# A nanobody against a bacterial aldolase

The target was 4-hydroxy-2-oxoglutarate aldolase from Cytobacillus firmus, possibly just one domain of it.

Target sequence: MQAVDFIKAQVIVAVIREATAENIVPIASALYDGGVKVLEVTAETPGVMAMIEKVRVELGDKVLVGAGTVLGPETARAAIMAGSQFIVSPSLNN

The binder was a 112-residue nanobody, numbered here sequentially along its chain.

Starting design: EVQLVESGGGLVQAGGSLRLSCVASGITIEDEIHAWYRQPPGNERDWVATILEDVTNYADSVKGRFTVSRDNAKNTLYLQMNSLEPEDTATYYCWDQAEDIWGQGTLVTVSS

Predicted starting complex, target first:
Amino acid sequence: MQAVDFIKAQVIVAVIREATAENIVPIASALYDGGVKVLEVTAETPGVMAMIEKVRVELGDKVLVGAGTVLGPETARAAIMAGSQFIVSPSLNN
Amino acid sequence: EVQLVESGGGLVQAGGSLRLSCVASGITIEDEIHAWYRQPPGNERDWVATILEDVTNYADSVKGRFTVSRDNAKNTLYLQMNSLEPEDTATYYCWDQAEDIWGQGTLVTVSS
Repeated sequence: MQAVDFIKAQVIVAVIREATAENIVPIASALYDGGVKVLEVTAETPGVMAMIEKVRVELGDKVLVGAGTVLGPETARAAIMAGSQFIVSPSLNN
Repeated sequence: EVQLVESGGGLVQAGGSLRLSCVASGITIEDEIHAWYRQPPGNERDWVATILEDVTNYADSVKGRFTVSRDNAKNTLYLQMNSLEPEDTATYYCWDQAEDIWGQGTLVTVSS
């Protein structure tokens, strides 16, 4: 049954807490070379939006990048505008 | 129970247009993050677009040709696909991030 197996592809997510705008692309590239194609940059990280933008520009189709620990709708909107493809949000109620 | 059901796929000539629908039940799509992905034959699933309220972003390969929208009253997401190319041939899936669920997919075939 190809379709069901197909949908459940295994994905490893790297959660990045200590990167900067200067080193996020090298870090993401190294992760990609190691087979890790999904990146989550925590929203508390200074410069998170710039980092997301850089990953989208420099790595494009190679990686899926999103914002993690998003605690409110305004931050979620900003992250999407910066280029996030997904959001990790433990509480987006209200 | 929570479900997403895609529809609107089919065979279309290059240069043509299609509008895909994703009807949600058991959840409300308002104020939630949703995305469209596609899986070309024999390939991995690729991200197409993400929407939260009125904010959207798109894969570079579809930017300017595809538009994501939603109708909260009908609990439905849409993907308007214009200027279709054979490379757009894929099964298209909608995704609800809050529940981490996918629809069954709808096949789009673009002939040259």

The site spanned a target helix carrying Ala76, Arg77, Ile80 and Met81, a loop from Gly83 to Gln85, and a strand bearing Phe86 and Ile87, with Arg56 and Leu64 nearby. The nanobody's CDR2 covered the helix and loop, CDR1 and CDR3 met the strand, and framework Trp47 lay against the target's Arg56, Leu64 and Gln85.

Every structure and outcome here came from computer prediction, with nothing measured. Each variant was compared with the working design, the best one up to that point.

## CDR2 against the helix and loop

The first variant changed valine 55 to phenylalanine and asparagine 57 to serine, and was predicted to weaken binding. Val55 had rested on the target's Arg77, Ile80 and Met81, while Asn57 hydrogen-bonded to the target backbone at Ile80 and Ser84. The ring may have been too bulky, or serine too short, but the variant had no reliable pose to show which.

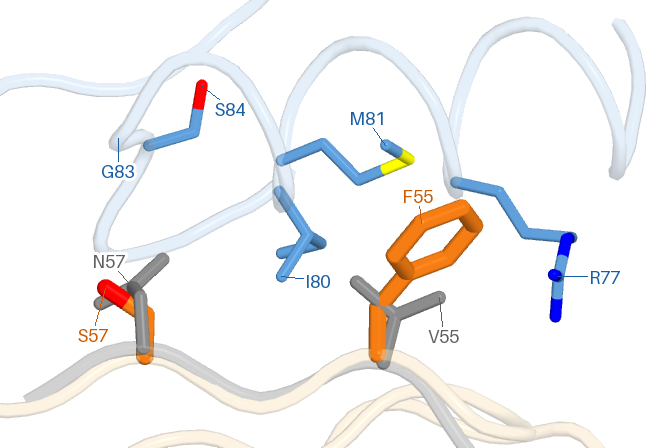
Valine 55 to phenylalanine and asparagine 57 to serine, laid onto the earlier pose near Arg77, Ile80, Met81 and Ser84, with old side chains gray, new ones orange and target residues blue. Throughout, dashed lines are the polar contacts of just the one model drawn; the text goes by what most predictions agree on, which may be fewer bonds.

Threonine 50 to methionine, valine 55 to histidine and glutamine 97 to leucine together gave a predicted loss. Thr50 in CDR2 and Gln97 in CDR3 had hydrogen-bonded to the target backbone, at Gln85 and Ile87 respectively. Neither methionine nor leucine could make such a bond with its side chain, which may explain why the placement became uncertain.

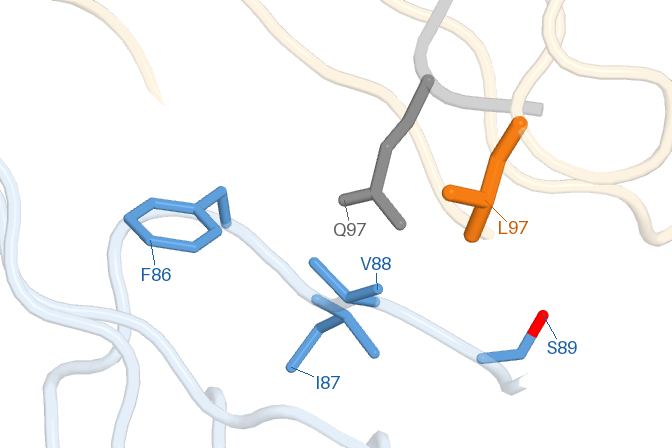
Glutamine 97 to leucine, beside the target's Phe86, Ile87 and Val88.

With leucine 52 to tryptophan, valine 55 to leucine, asparagine 57 to glutamine and glutamine 97 to methionine, predicted affinity was lower. Leu52 had sat against the target's Ala76, Arg77 and Ile80, where an indole might not fit, and glutamine would have pushed the amide at 57 farther out. Without a trustworthy complex, no single edit could be blamed.

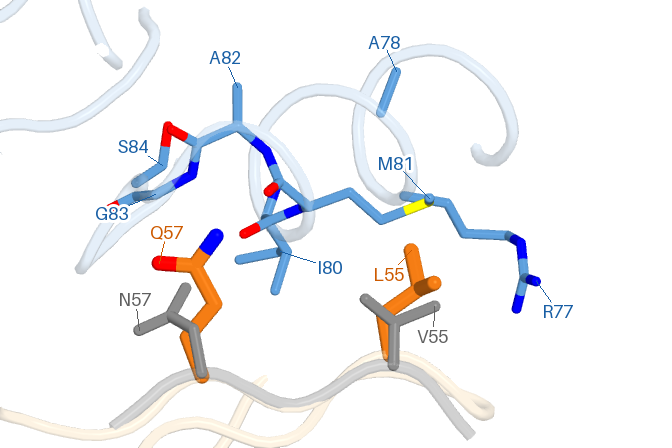
Asparagine 57 to glutamine and valine 55 to leucine, laid onto the earlier pose near the target's Arg77, Ile80, Met81 and Ser84.

A variant combining leucine 52 to tryptophan, threonine 56 to valine and asparagine 57 to serine was predicted to be harmful. The binder's Thr56 had only grazed the target's Ile80, so the likelier causes of its unsettled pose were crowding at 52 and the missing amide at 57.

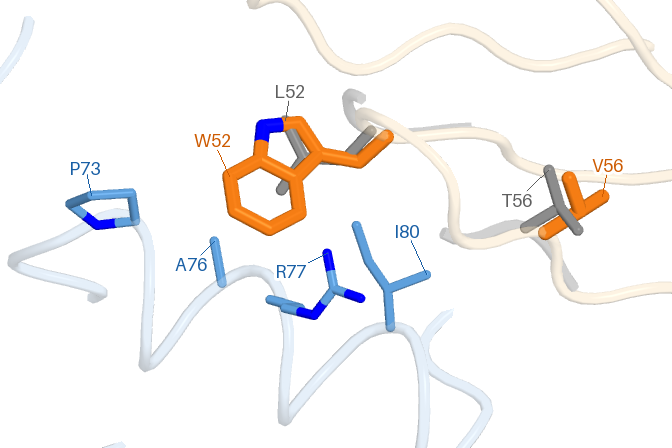
Leucine 52 to tryptophan and threonine 56 to valine, near the target's Ala76, Arg77 and Ile80.

## Around the target's Arg77 and Arg56

Changing glutamate 53 to arginine, asparagine 57 to threonine and tyrosine 58 to glutamate was predicted to weaken binding. Glu53 had formed a salt bridge with the target's Arg77, so arginine put a positive charge opposite another. Tyr58 had only brushed the target's Arg56. Repulsion was a plausible cause, though no dependable structure emerged and Asn57 was gone too.

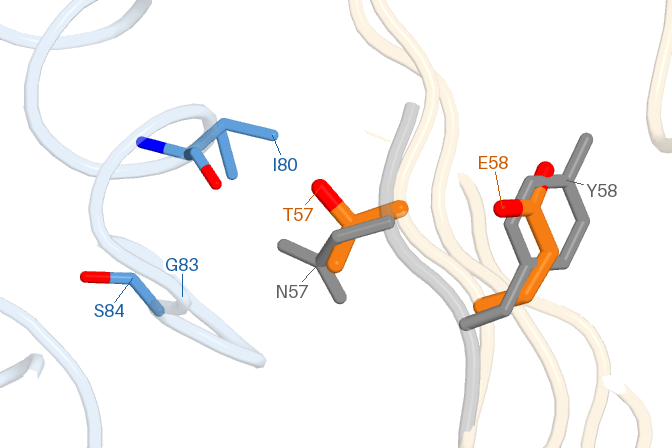
Asparagine 57 to threonine and tyrosine 58 to glutamate, laid onto the earlier pose near the target's Ile80, Gly83 and Ser84.

Next came glutamate 53 to aspartate, aspartate 54 to glutamate, asparagine 57 to aspartate and tyrosine 58 to glutamate, for a predicted loss. Glu53 and Asp54 had both paired with the target's Arg77, and the swap kept their charges while altering their reach. Aspartate at 57 kept asparagine's shape but could not donate hydrogen bonds to backbone carbonyls. Either might explain the poorly defined complex.

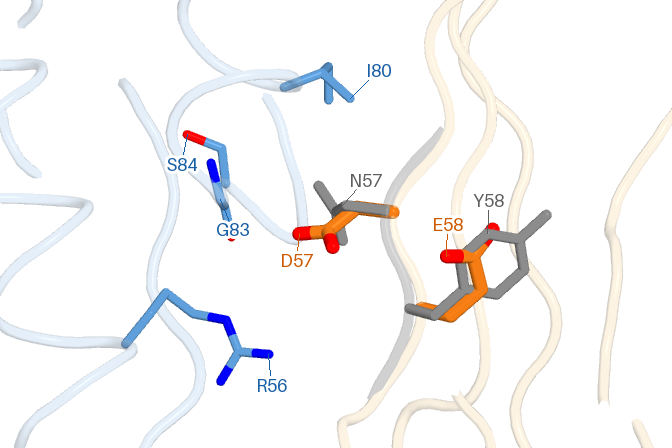
Asparagine 57 to aspartate and tyrosine 58 to glutamate, laid onto the earlier pose near the target's Arg56, Ile80 and Ser84.

Isoleucine 33 to leucine, threonine 50 to asparagine, leucine 52 to glutamine and tyrosine 58 to arginine were together predicted to be damaging. Ile33 in CDR1 had leaned on the target's Ile87. The variant could not be placed reliably, perhaps because polar glutamine suited the patch around the target's Ala76 and Ile80 poorly, or because the new arginine met the target's Arg56.

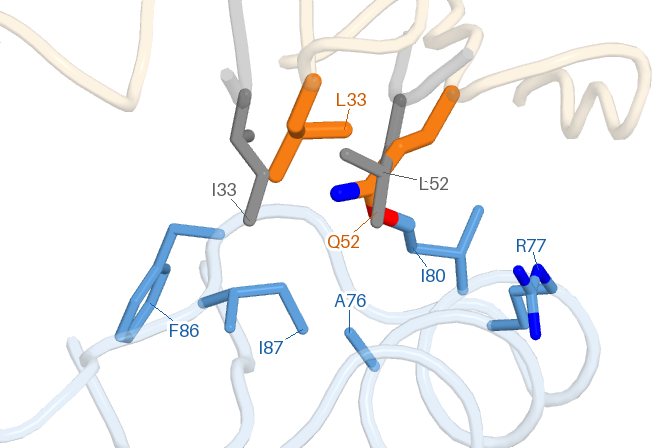
Leucine 52 to glutamine and isoleucine 33 to leucine, near the target's Ala76, Arg77, Ile80 and Ile87.

## The strand at Ile87 and its neighbours

Glutamine 97 to asparagine with glutamate 99 to asparagine brought a large predicted gain. Like glutamine, Asn97 lay against the target's Ile87 and hydrogen-bonded to its backbone, while position 99 had no lasting contact before or after. A shorter amide might have held that bond with less freedom, or losing a charge might have helped, but the contacts did not explain the gain. Both edits entered the working design.

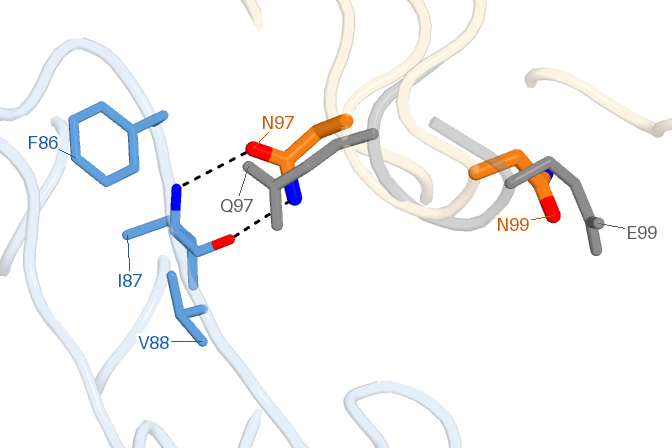
Glutamine 97 to asparagine and glutamate 99 to asparagine, near the target's Phe86, Ile87 and Val88.

Predicted affinity was far lower after isoleucine 33 to valine, tyrosine 58 to glycine and asparagine 97 to serine. In the new working design, Tyr58 made a backbone hydrogen bond to the target's Arg56, and glycine may have loosened that stretch. Serine may also have fallen short of the target's Ile87. No credible pose was available to test either idea.

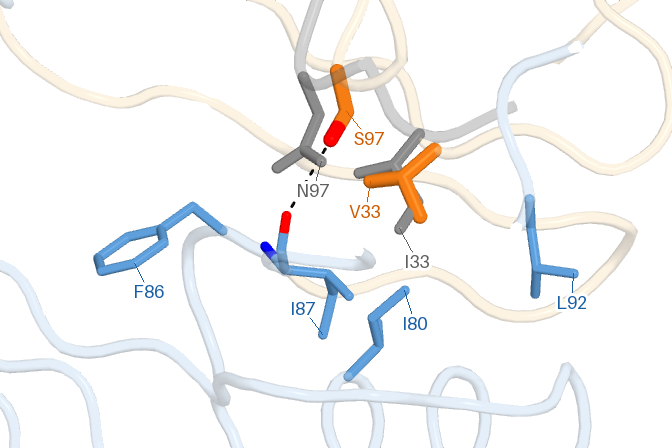
Isoleucine 33 to valine and asparagine 97 to serine, near the target's Ile80, Phe86 and Ile87.

Aspartate 31 to valine, isoleucine 33 to leucine, leucine 52 to arginine and asparagine 57 to tyrosine produced a large predicted loss. Asp31 had no stable contact, but Asn57 had been bonding to the target backbone at Ile80, Gly83 and Ser84, which a bulky ring was unlikely to reproduce. Arginine at 52 would also have faced the target's Arg77. The binding arrangement became uncertain.

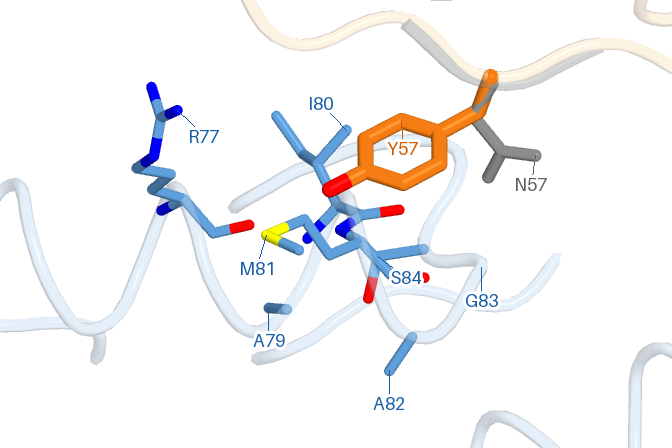
Asparagine 57 to tyrosine, laid onto the earlier pose near the target's Ile80, Gly83 and Ser84.

The pair valine 55 to tyrosine and asparagine 97 to lysine was predicted to weaken binding greatly. It put a ring where valine had met the target helix, and a long, charged chain where a compact amide had met the target's Ile87. Either could have cost the variant its well-defined pose.

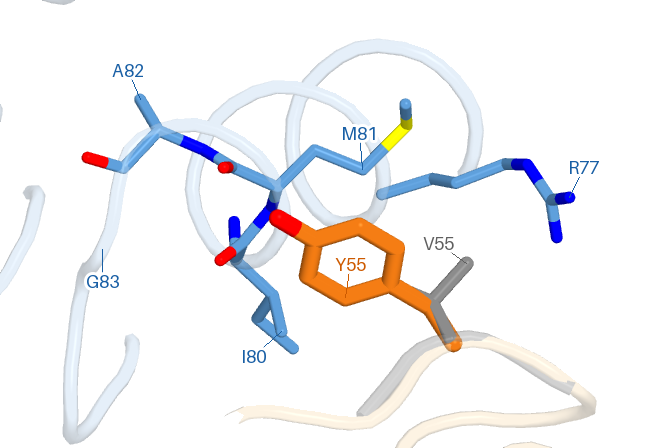
Valine 55 to tyrosine, laid onto the earlier pose near the target's Arg77, Ile80 and Met81.

## CDR1 and the rim of the interface

Threonine 28 to serine, glutamate 32 to aspartate and alanine 98 to aspartate were predicted to be harmless, leaving binding about the same. None of these positions held a steady contact before or after, which probably explained the tolerance. The edits were not carried forward.

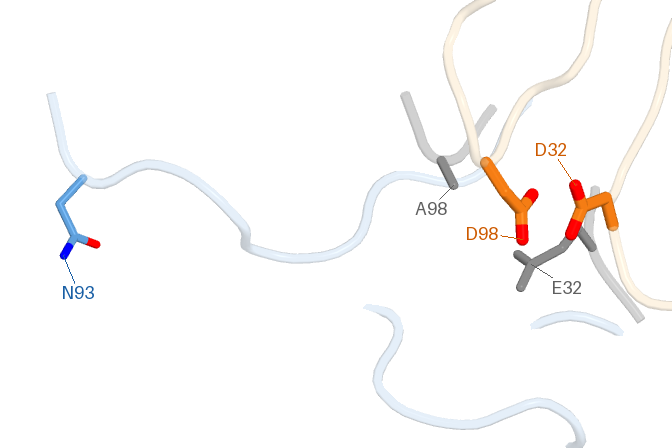
Alanine 98 to aspartate and glutamate 32 to aspartate, with the target's Asn93.

A variant with isoleucine 33 to leucine, valine 55 to phenylalanine, tyrosine 58 to aspartate and alanine 59 to leucine was predicted to be very damaging. Ala59 had only skimmed the target's Arg56 and Asp61, and leucine may have crowded them. Once again, a ring at 55 and a replacement for Tyr58 came with an unreliable pose, and their effects could not be separated.

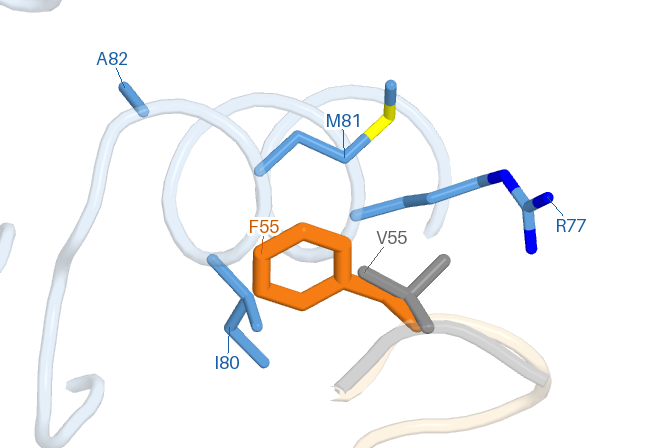
Valine 55 to phenylalanine, laid onto the earlier pose near the target's Arg77, Ile80 and Met81.

For glutamate 32 to arginine, valine 55 to isoleucine, alanine 59 to proline and asparagine 97 to histidine, the predicted loss was large. Isoleucine was a mild change against the target helix. Proline could have distorted the backbone beside Tyr58, and histidine could have upset the bond to the target's Ile87, but the complex was too uncertain to say.

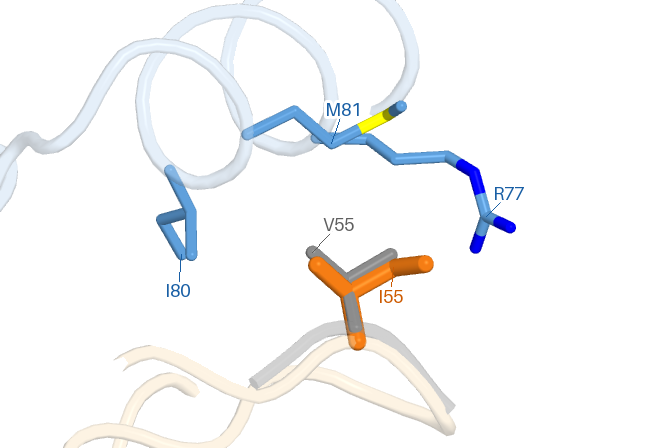
Valine 55 to isoleucine, laid onto the earlier pose near the target's Arg77, Ile80 and Met81.

Isoleucine 29 to leucine, isoleucine 33 to threonine, histidine 34 to leucine and aspartate 100 to asparagine were jointly predicted to be advantageous. Whereas Ile33 had pressed on the target's Ile87, Thr33 only grazed Ile80 and Ile87, and the other edited positions made no steady contact. Meanwhile, the binder's Thr50 settled against the target's Gln85, and Asn97 against its Phe86. The loops may have seated better as a whole. All four edits joined the working design.

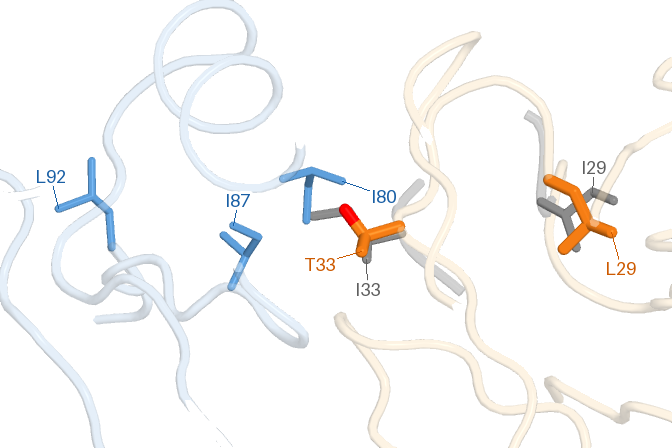
Isoleucine 33 to threonine and isoleucine 29 to leucine, near the target's Ile80, Ile87 and Leu92.

## CDR2 and CDR3 across the site

Asparagine 57 to isoleucine with asparagine 100 to tyrosine led to a predicted loss. Ile57 lay against the target's Ile80, Gly83 and Gln85, but the hydrogen bonds to the backbone of Ile80 and Ser84 disappeared. Tyr100 only brushed the target's Ile87 and Val88, and Asn97 left its Phe86. Nonpolar contact apparently made a poor substitute for those bonds, although the edit at 57 was not tested alone.

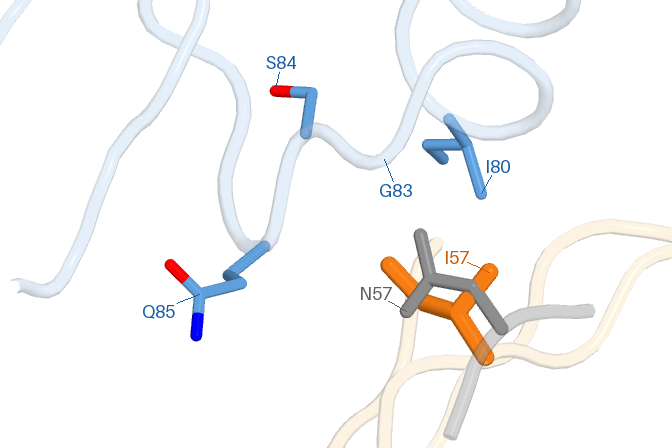
Asparagine 57 to isoleucine, near the target's Ile80, Gly83, Ser84 and Gln85.

Predicted affinity was higher with glutamate 32 to aspartate, valine 55 to leucine and alanine 98 to aspartate. Leu55 met the same target residues as valine, Arg77, Ile80 and Met81, and neither aspartate held a contact. The binder's Asp60 gained a backbone hydrogen bond to the target's Asp61, while Thr50 lost touch with the target's Ile80, and Asn97 with its Phe86.

The aspartates had appeared earlier in a neutral variant, which hinted that leucine filled the helix surface better. Yet leucine had also been in a losing variant, where the accompanying edits may have outweighed it. All three edits were kept.

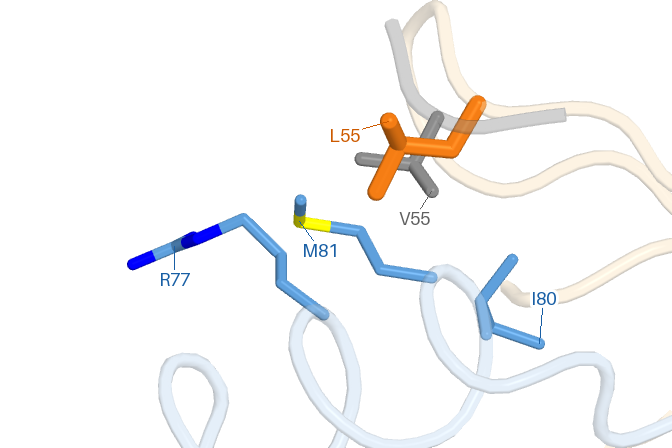
Valine 55 to leucine, against the target's Arg77, Ile80 and Met81.

Tyrosine 58 to leucine, asparagine 100 to arginine and isoleucine 101 to lysine were predicted to be harmful. Leu58 lost the backbone hydrogen bond to the target's Arg56. Position 100 traded a faint touch on the target's Ala3 for others on Lys8 and Ser89, and Lys101 found no partner. The binder's Asp60 gained a salt bridge with the target's Arg56, and Ser61 a hydrogen bond to its Asp61. However, the binder's Lys63 approached that same arginine and Trp95 came off the target's Phe86, suggesting an unfavorable shift overall.

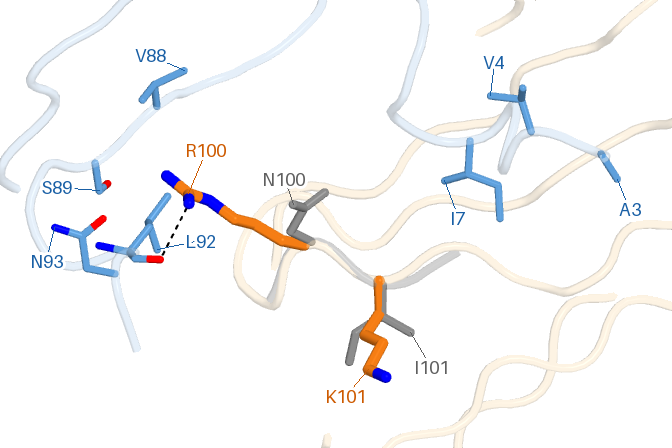
Asparagine 100 to arginine and isoleucine 101 to lysine, near the target's Ala3, Ile7 and Ser89.

## The whole interface

The best design came from the seventeenth variant, with a confidently modelled interface and far higher predicted affinity than the start. It carried the new residues Leu29, Asp32, Thr33, Leu34, Leu55, Asn97, Asp98, Asn99 and Asn100.

Final design: EVQLVESGGGLVQAGGSLRLSCVASGITLEDDTLAWYRQPPGNERDWVATILEDLTNYADSVKGRFTVSRDNAKNTLYLQMNSLEPEDTATYYCWDNDNNIWGQGTLVTVSS

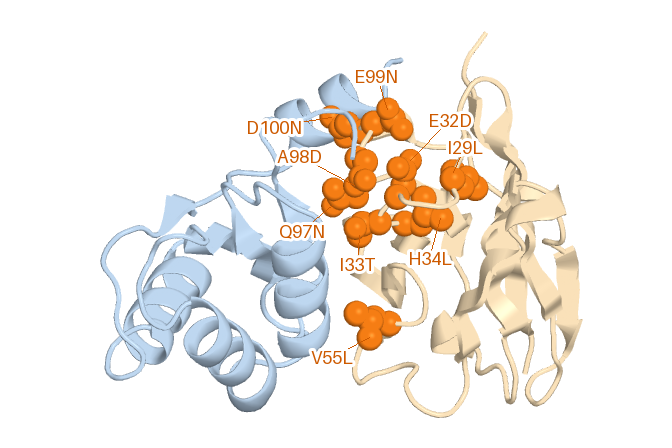
The final complex, with the target pale blue, the binder pale orange and side chains that differ from the start as orange spheres.

The predictions favored a binder that combined compact hydrogen-bonding side chains with nonpolar packing. Its Asn57, Thr50 and Asn97 bonded to the target backbone at Ile80 and Ser84, at Gln85, and at Ile87, respectively. Aliphatic Leu52 and Leu55 covered the target helix around Ile80, and acidic Glu53 paired with its Arg77.

Aromatic residues flanked this core. The binder's Trp47 lay on the target's Arg56, Leu64 and Gln85, Trp95 on its Ile7 and Phe86, and Trp102 on its Ile7, though these tryptophans were never edited. Tyr58 kept its backbone bond to the target's Arg56.

Because edits always came in groups, the warnings remained inferences. The predictions disfavored replacing the binder's Asn57 or Tyr58, anything tried in place of Asn97, rings at 52 or 55, polar residues at 52, and positive charges facing the target's arginines.